Biochemist: The target is the N-terminal domain of a bifunctional DNA primase/polymerase protein from Streptomyces, and the binder is a 77-residue minibinder.

Target sequence: MDHHRHCPAGRVRRGVPDNLLEPTGRLSNVLAAWARGGPAEVPAGIGFDVLRMPAGLARPALARMRAYGTRTGPVVFGPSGAEFLVRVHSAGGWREPDAALLPRGELVLLPPPEAGPDRPVGERAWLVRPVHHCAGMASGWGVAWGGELSEPYREAHAARAETAADPAS

Starting binder: SQETIEYFKTLVRNYQNLTEEEFKKLGKEGLKLIENSDLSEKIKDLFYEVIEAIGDYFQGLKDADDMDDLVEEVLNL

The two are predicted to dock like this:
């Protein structure tokens, strides 16, 4: 955690993902909602795409992504399941079962960046917190390419189905 | 199941000494152990969280201080 200037080399900072919110035109409204202690409404498909997965597969899928070295972007856990924020237009071929690419314009509720599972806001919490976009970082920093999530999700989904179909002998 | 618990205790004791490639191998083995175990869903989720957190450590999203509570929870099983 060395902070010599805006963002120290080799470390990322968790914080407001300006680069994902600015294209929506809602950054000021989002910050105001968070300042009032609530979640913020943000449209999918403009600054980021959203892949929504079942709640029960969020942890197995994320663990698999980590063990395979697949980078993810931010992940929100909430009443609708787990919502993975990915680069716009990067998940157009998504056809995995029980998970969906949200349509452009569908509103999602994002909690403040500090809302973890121990202190959710609006029943939402970040399983993977957003990163702050610092000067000098590439504009796509902090989000994964959505197509790269298909294989680890598919494997997690298949493993859950095999466990259910093969009870202990 | 006790073998799976000991695997994850060893992993949280040693994760700082692993290379990222060693972690990927051990993480994949850990996934198989979780999925083949008769552990409760609560404990399975904890072990999934271990793999996630160590992965975050290698990606620079967590440091060792961020890991302490999770490590303690696993070691107290």
């Amino acid at each position: 955690m060395d902070h010599h200037r805006h963002c120290p080399a080799g470390r990322v900072r968790r914080g407001v993902p300006d680069n994902l919110l600015e294209p929506t035109g809602r950054l000021s409204n989002v910050l105001a909602a968070w300042a009032r202690g609530g979640p913020a409404e943000v449209p999918a498909g403009i600054g980021f795409d959203v892949l929504r997965m079942p709640a029960g597969l969020a942890r197995p899928a994320l663990a698999r992504m980590r063990a395979y070295g697949t980078r993810t972007g931010p992940v929100v856990f909430g009443p609708s399941g787990a919502e993975f924020l990915v680069r716009v237009h990067s998940a157009g071929g998504w056809r995995e079962p029980d998970a969906a690419l949200l349509p452009r314009g569908e509103l999602v509720l994002l909690p403040p960046p500090e809302a973890g599972p121990d202190r959710p806001v609006g029943e939402r919490a970040w399983l993977v917190r957003p990163v702050h976009h610092c000067a000098g970082m590439a504009s796509g920093w902090g989000v994964a390419w959505g197509g790269e999530l298909s294989e680890p999700y598919r494997e997690a989904h298949a493993a859950r189905a095999e466990t259910a179909a093969d009870p202990a002998s | 199941s006790q073998e799976t618990i000991e695997y994850f205790k060893t992993l949280v004791r040693n994760y700082q000494n692993l290379t990222e490639e060693e972690f990927k191998k051990l993480g994949k083995e850990g996934l198989k152990l979780i999925e083949n175990s008769d552990l409760s869903e609560k404990i399975k989720d904890l072990f999934y969280e271990v793999i996630e957190a160590i992965g975050d450590y290698f990606q620079g999203l967590k440091d060792a201080d961020d890991m302490d509570d999770l490590v303690e929870e696993v070691l107290n099983l």

Where is the site?

Structural biologist: It centres on the target's helical stretch from Arg59 to Tyr68, where arginines surround the small Ala63 and Ala67. The target's loop residues Val12 and Arg14 lie to one side. All structures and outcomes here are model predictions, not experimental results.

Biochemist: I'll compare each candidate with the parent, the best design so far. Does Lys62 to Ile match, exceed or fall short of it?

Structural biologist: It falls far short in predicted binding. Either side chain at this binder loop position only grazes the target's Arg14, and binder Glu52 gains a backbone hydrogen bond to target Arg66. The contacts don't explain the loss.

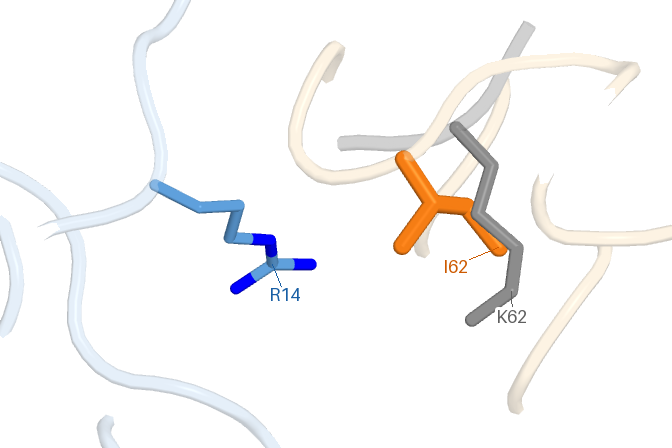
Lys62 to Ile beside target Arg14, with the old side chain gray, the new one orange and target residues blue. These views use one predicted model apiece and draw its polar contacts as dashes; the discussion ignores those that don't recur across predictions.

Biochemist: Would you keep Phe23 to Tyr, in helix 2?

Structural biologist: Predicted binding doesn't shift, so the parent stays. Tyrosine packs against the target's Arg66 and Ala67, which phenylalanine only brushes, but closer contact brings no evident gain.

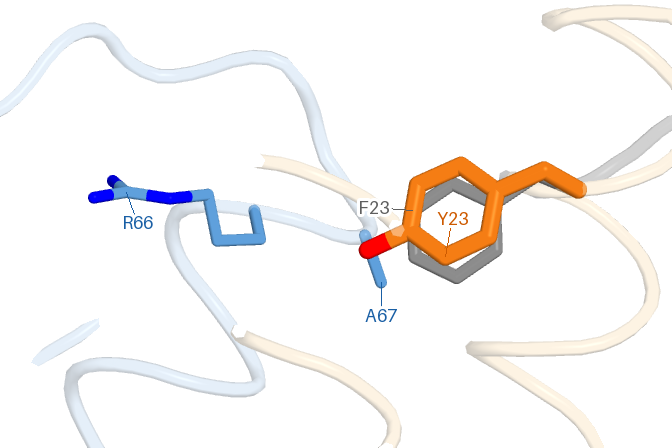
Phe23 to Tyr near target Arg66 and Ala67.

Biochemist: Does Leu31 to Gln with Leu61 to Ala improve binding?

Structural biologist: No, predicted binding is far worse. In the parent, Leu31 in helix 2 packs against the target's Ala63 and Arg64, while Leu61, in a loop, touches target Val12 and makes a backbone hydrogen bond to Arg14. The candidate has no reliable docked position. Lost hydrophobic packing is plausible, but neither mutation can be singled out.

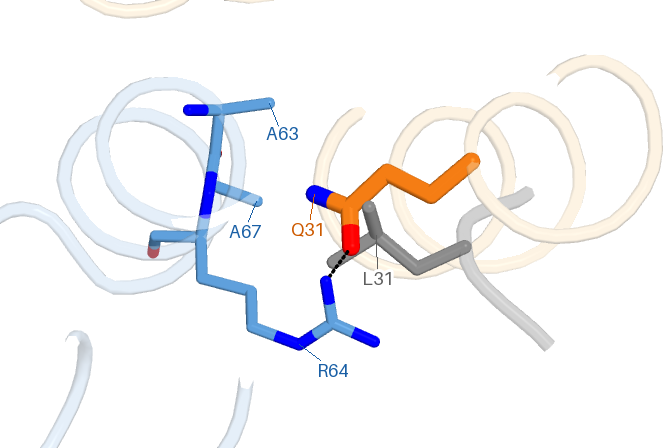
Leu31 to Gln with target Ala63, Arg64 and Ala67.

Biochemist: Is the binder improved by Glu52 to Asn, in helix 3?

Structural biologist: It appears so in the predictions, and this becomes the parent. Glutamate packs against the target's Arg59, Leu62 and Ala63 and forms a salt bridge with Arg59. Asparagine keeps the Leu62 and Ala63 contacts and hydrogen-bonds to Ala63's backbone, although it and binder Glu49 both leave Arg59. An uncharged side chain may suit this partly nonpolar patch better.

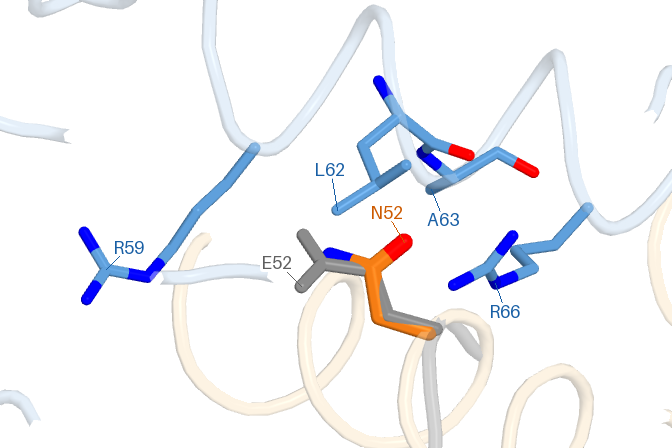
Glu52 to Asn among target Arg59, Leu62, Ala63 and Arg66.

Biochemist: How does Leu31 to Ile compare with that parent?

Structural biologist: It exceeds it in predicted binding and is carried forward. Both side chains pack against the target's Ala63 and Arg64, and binder Leu61 loses its hydrogen bond to target Arg14. The contacts offer no clear reason, though isoleucine's branching near the backbone may fit more snugly.

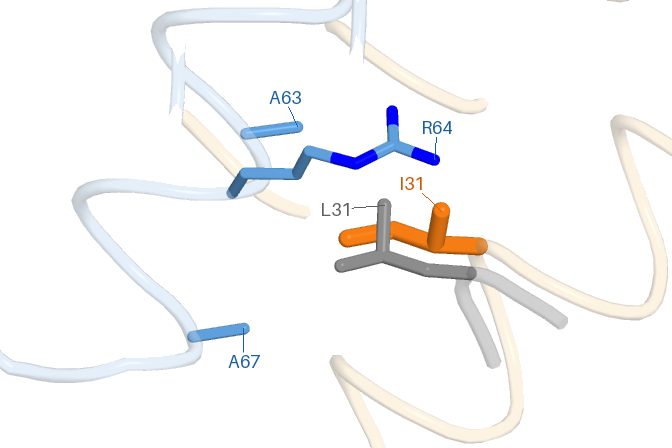
Leu31 to Ile with target Ala63, Arg64 and Ala67.

Biochemist: Keep or drop Tyr48 to Ile, in helix 3?

Structural biologist: Drop it; predicted binding suffers badly. Tyrosine covers the target's Arg59, Pro60 and Ala63, whereas isoleucine misses Pro60. Binder Asp45 also leaves target Arg59, though Asn52 gains a hydrogen bond to that arginine's backbone. The broad ring probably supplies packing that isoleucine cannot.

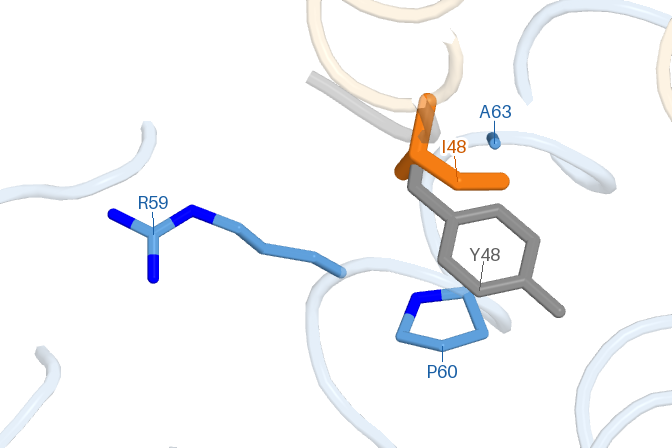
Tyr48 to Ile against target Arg59, Pro60 and Ala63.

Biochemist: Does Asp38 to Ser help?

Structural biologist: No, it's predicted to be roughly neutral, so Asp38 stays. Neither residue at this loop position makes steady contact with the target. Binder Leu61 regains its hydrogen bond to target Arg14, without apparent benefit.

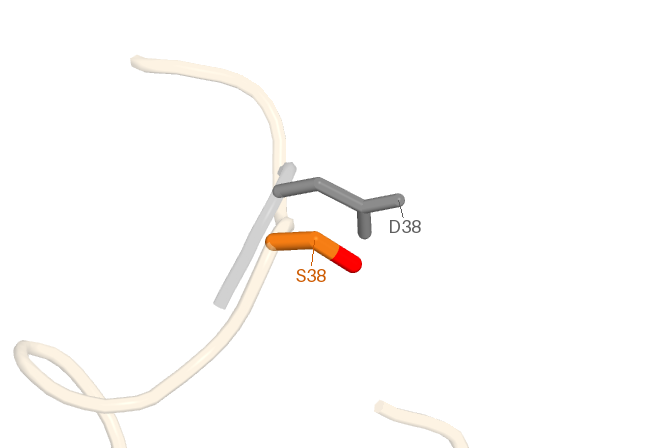
Asp38 to Ser, with no target residue close enough to draw.

Biochemist: Is Glu35 to Trp, in helix 2, an improvement?

Structural biologist: It appears not; computed binding worsens sharply. Glutamate forms a salt bridge with the target's Arg64, while tryptophan packs against target Ala159. That small nonpolar contact seems a poor substitute for the charge pair.

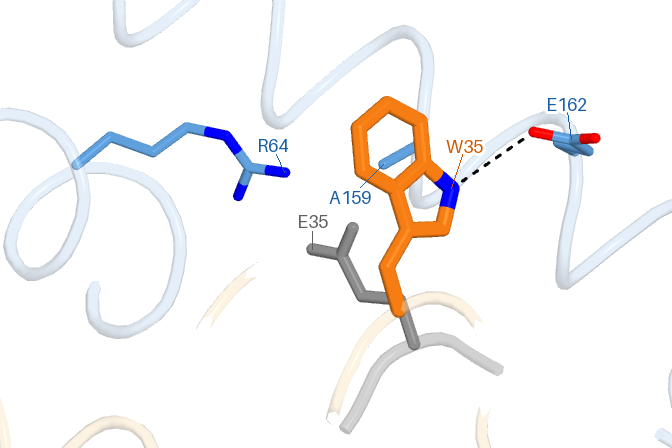
Glu35 to Trp near target Arg64, Ala159 and Glu162.

Biochemist: Where does Asp45 to Leu with Gly55 to Leu, both in helix 3, stand against the parent?

Structural biologist: Far below it in predicted binding. Position 45 trades the target's Arg59 for Pro60, and Leu55 presses on target Arg66, which glycine scarcely reaches. Despite gains elsewhere, binder Phe23 and Lys24 lose their packing on target Arg66 and Ala67, respectively. Added bulk may unseat helix 2, but either mutation could be responsible.

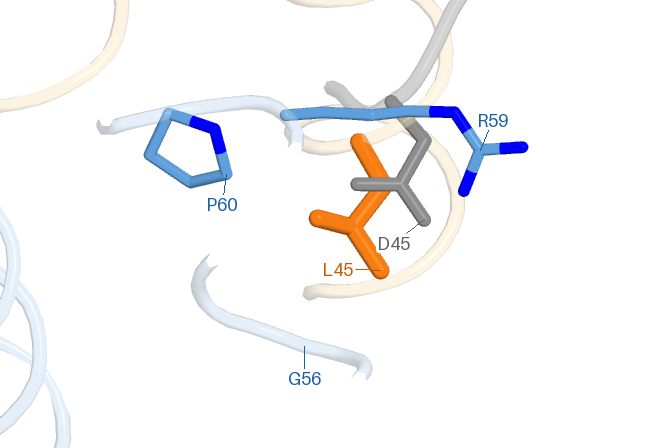
Asp45 to Leu near target Gly56, Arg59 and Pro60.

Biochemist: Would you keep Lys24 to Met, in helix 2?

Structural biologist: It makes little predicted difference, so lysine stays. Both pack against the target's Ala67 and Gly69, and methionine adds Tyr68. The positive charge seems dispensable here.

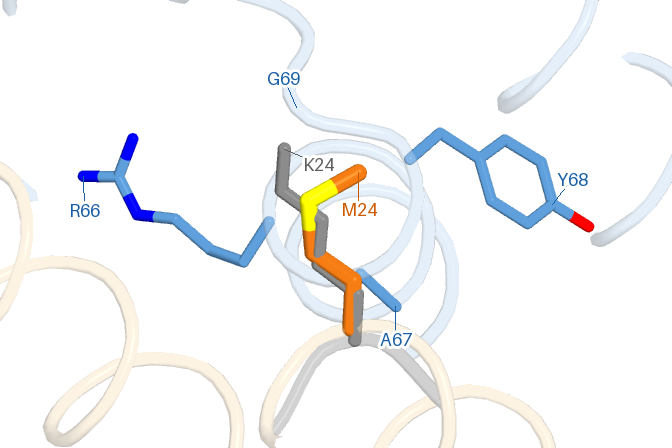
Lys24 to Met beside target Ala67, Tyr68 and Gly69.

Biochemist: Does Ile31 to Met improve binding?

Structural biologist: No, it makes predicted binding much worse. Methionine touches the same target residues, Ala63 and Arg64. Since isoleucine also outdoes leucine, I infer that shape matters beyond hydrophobicity, and a long, flexible chain may fit poorly.

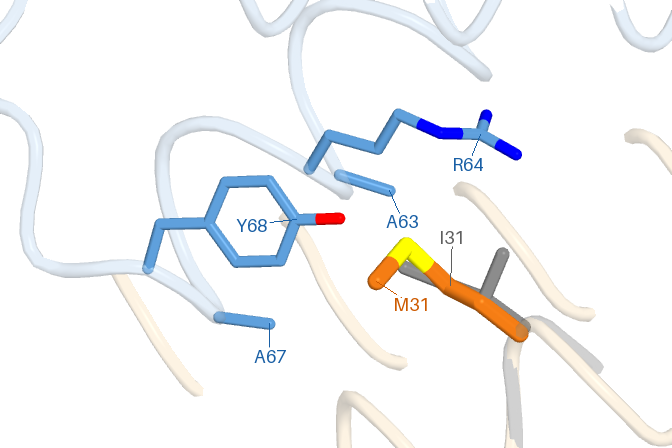
Ile31 to Met with target Ala63, Arg64, Ala67 and Tyr68.

Biochemist: Is the binder improved by Glu35 to Lys with Leu61 to Val?

Structural biologist: It appears not; modelled binding worsens. Lys35 gives up the salt bridge to the target's Arg64, pairing with target Glu162 and touching Ala159. Val61 packs against target Val12, where leucine only skims Arg66, Val128 and Val131. Losing the Arg64 pairing would fit the tryptophan result, but these two mutations aren't separated.

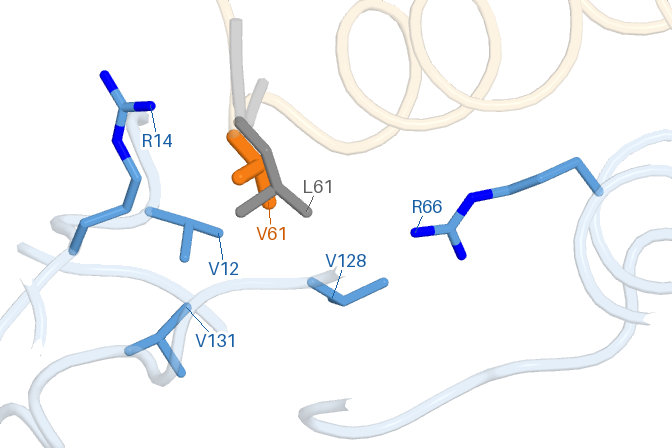
Leu61 to Val near target Val12, Arg14, Arg66, Val128 and Val131.

Biochemist: Does Ile51 to Tyr with Gln59 to Arg, both in helix 3, match, exceed or fall short of the parent?

Structural biologist: It falls far short in predicted binding. Ile51 packs against the target's Ala63 and Gln59 brushes target Arg66, but the candidate cannot be placed confidently. Tyrosine might crowd the alanine, or the new arginine might repel Arg66; the pair can't tell us which.

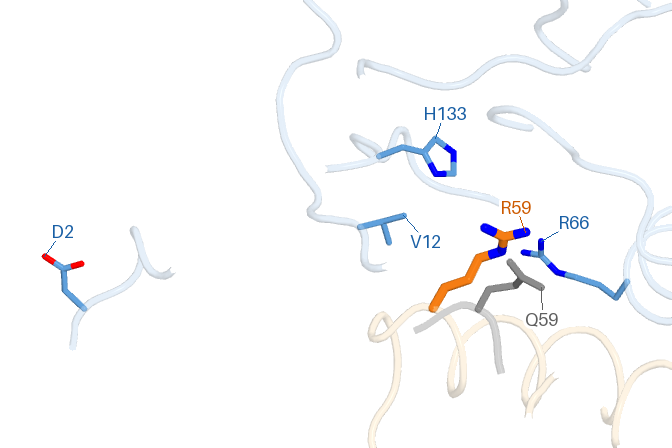
Gln59 to Arg near target Asp2, Val12, Arg66 and His133.

Biochemist: Keep or drop Asn52 to Ile with Asp66 to Glu?

Structural biologist: Keep it; predicted binding improves, making this the parent. Ile52 gives up asparagine's hydrogen bond but packs against the target's Arg59 as well as Leu62 and Ala63. In binder helix 4, Glu66 reaches a salt bridge with target Arg14, where the shorter aspartate has no steady contact. Binder Glu49 and Gln59 also gain packing on target Arg59 and Arg66, respectively. Either mutation, or both, could account for the gain.

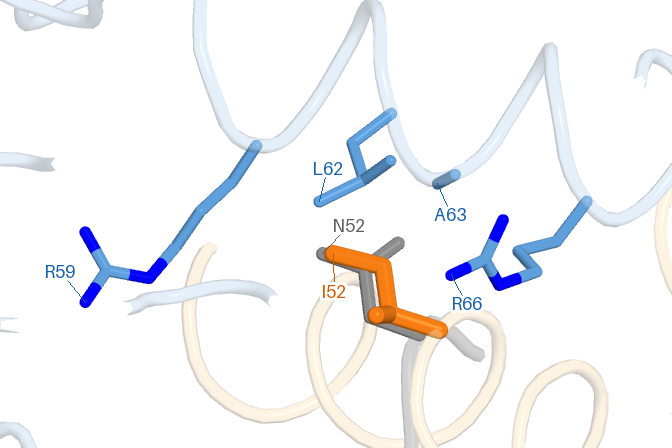
Asn52 to Ile among target Arg59, Leu62, Ala63 and Arg66.

Biochemist: Does Lys24 to Gln improve binding?

Structural biologist: No, the prediction is about level, and lysine stays. In this parent it packs against the target's Ala67 and Tyr68, while glutamine touches only Ala67. As with methionine, the position seems tolerant.

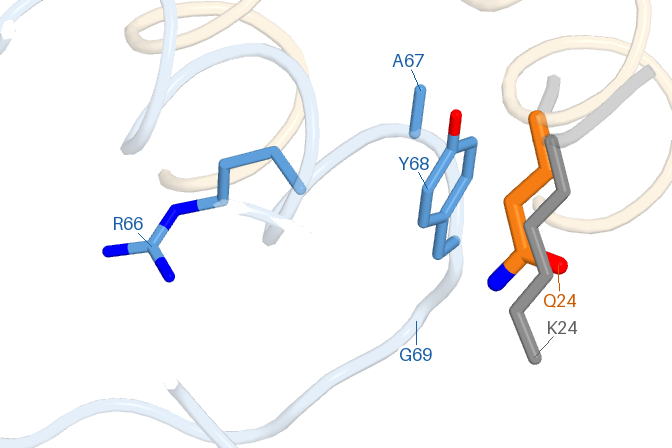
Lys24 to Gln beside target Ala67, Tyr68 and Gly69.

Biochemist: Is Gln59 to Val an improvement?

Structural biologist: It appears not; predicted binding hardly changes, so glutamine remains. Valine swaps packing on the target's Arg66 for packing on its Trp141, apparently an even trade.

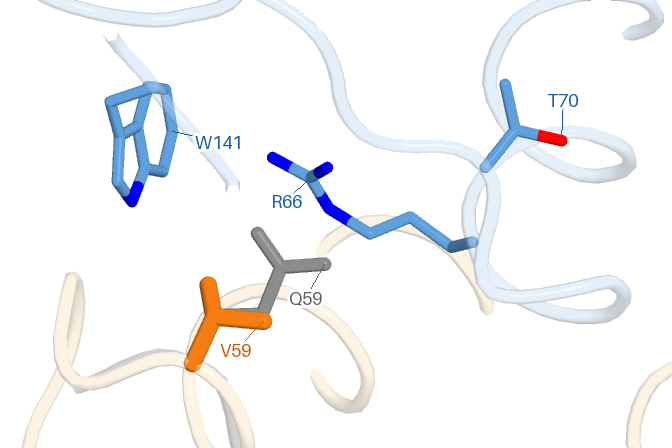
Gln59 to Val near target Arg66, Thr70 and Trp141.

Biochemist: How does Glu49 to Lys, in helix 3, compare with the parent?

Structural biologist: It retains about the same predicted binding and isn't adopted. Lysine still packs against the target's Arg59 but replaces a salt bridge with neighbouring like charges. Binder Asp45 switches from packing on that arginine to a salt bridge with it, which may compensate.

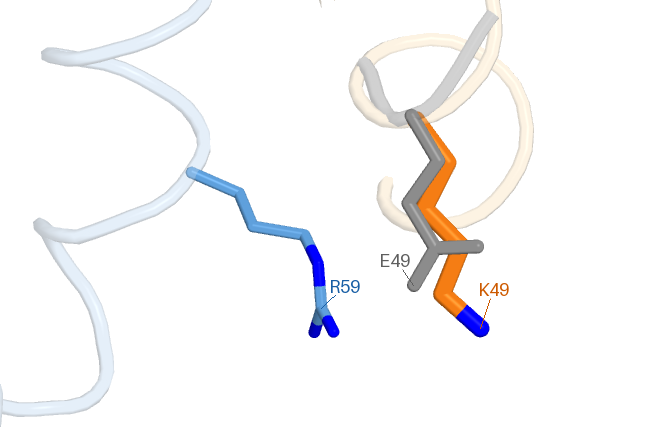
Glu49 to Lys beside target Arg59.

Biochemist: Which design is best overall?

Structural biologist: The one carrying Leu31 to Ile, Glu52 to Ile and Asp66 to Glu. It is predicted to bind far better than the starting design, with a confidently modelled interface.

Final binder: SQETIEYFKTLVRNYQNLTEEEFKKLGKEGIKLIENSDLSEKIKDLFYEVIIAIGDYFQGLKDADEMDDLVEEVLNL

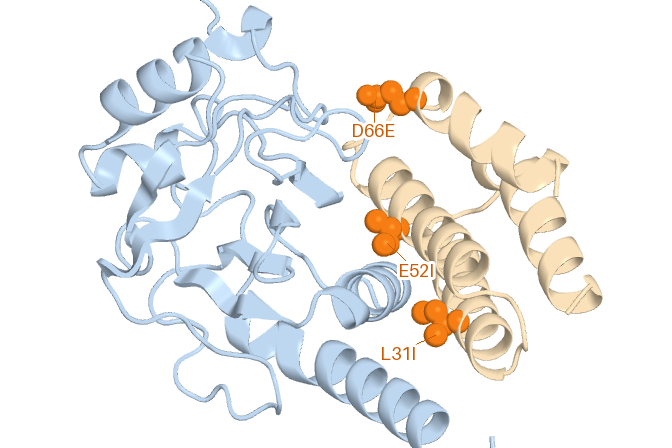
The whole final complex, with the target pale blue, the binder pale orange and side chains that differ from the start as orange spheres.

Biochemist: So what does this target want from a binder?

Structural biologist: The predictions favor close packing around the target's Ala63, supplied by binder Ile31, Tyr48, Ile51 and Ile52. Position 31 prefers isoleucine to leucine or methionine, and position 48 does much better with tyrosine's ring, which reaches target Pro60. Position 52 favors an uncharged residue, although isoleucine's advantage there is seen only together with Glu66.

Around that core, acidic residues meet the target's arginines: Glu35 with Arg64, Glu49 with Arg59, Asp56 with Arg66 and Glu66 with Arg14. The case for keeping Glu35 is strongest, while Glu49 is replaceable and Asp56 is untested. Binder positions 23, 24 and 38 tolerate the single mutations tried, as does position 59 with valine.

The predictions argue against methionine at 31, tryptophan at 35, and isoleucine at 48 or 62. They also disfavor, as pairs, leucines at 45 and 55, Tyr51 with Arg59, Gln31 with Ala61, and Lys35 with Val61 in the binder.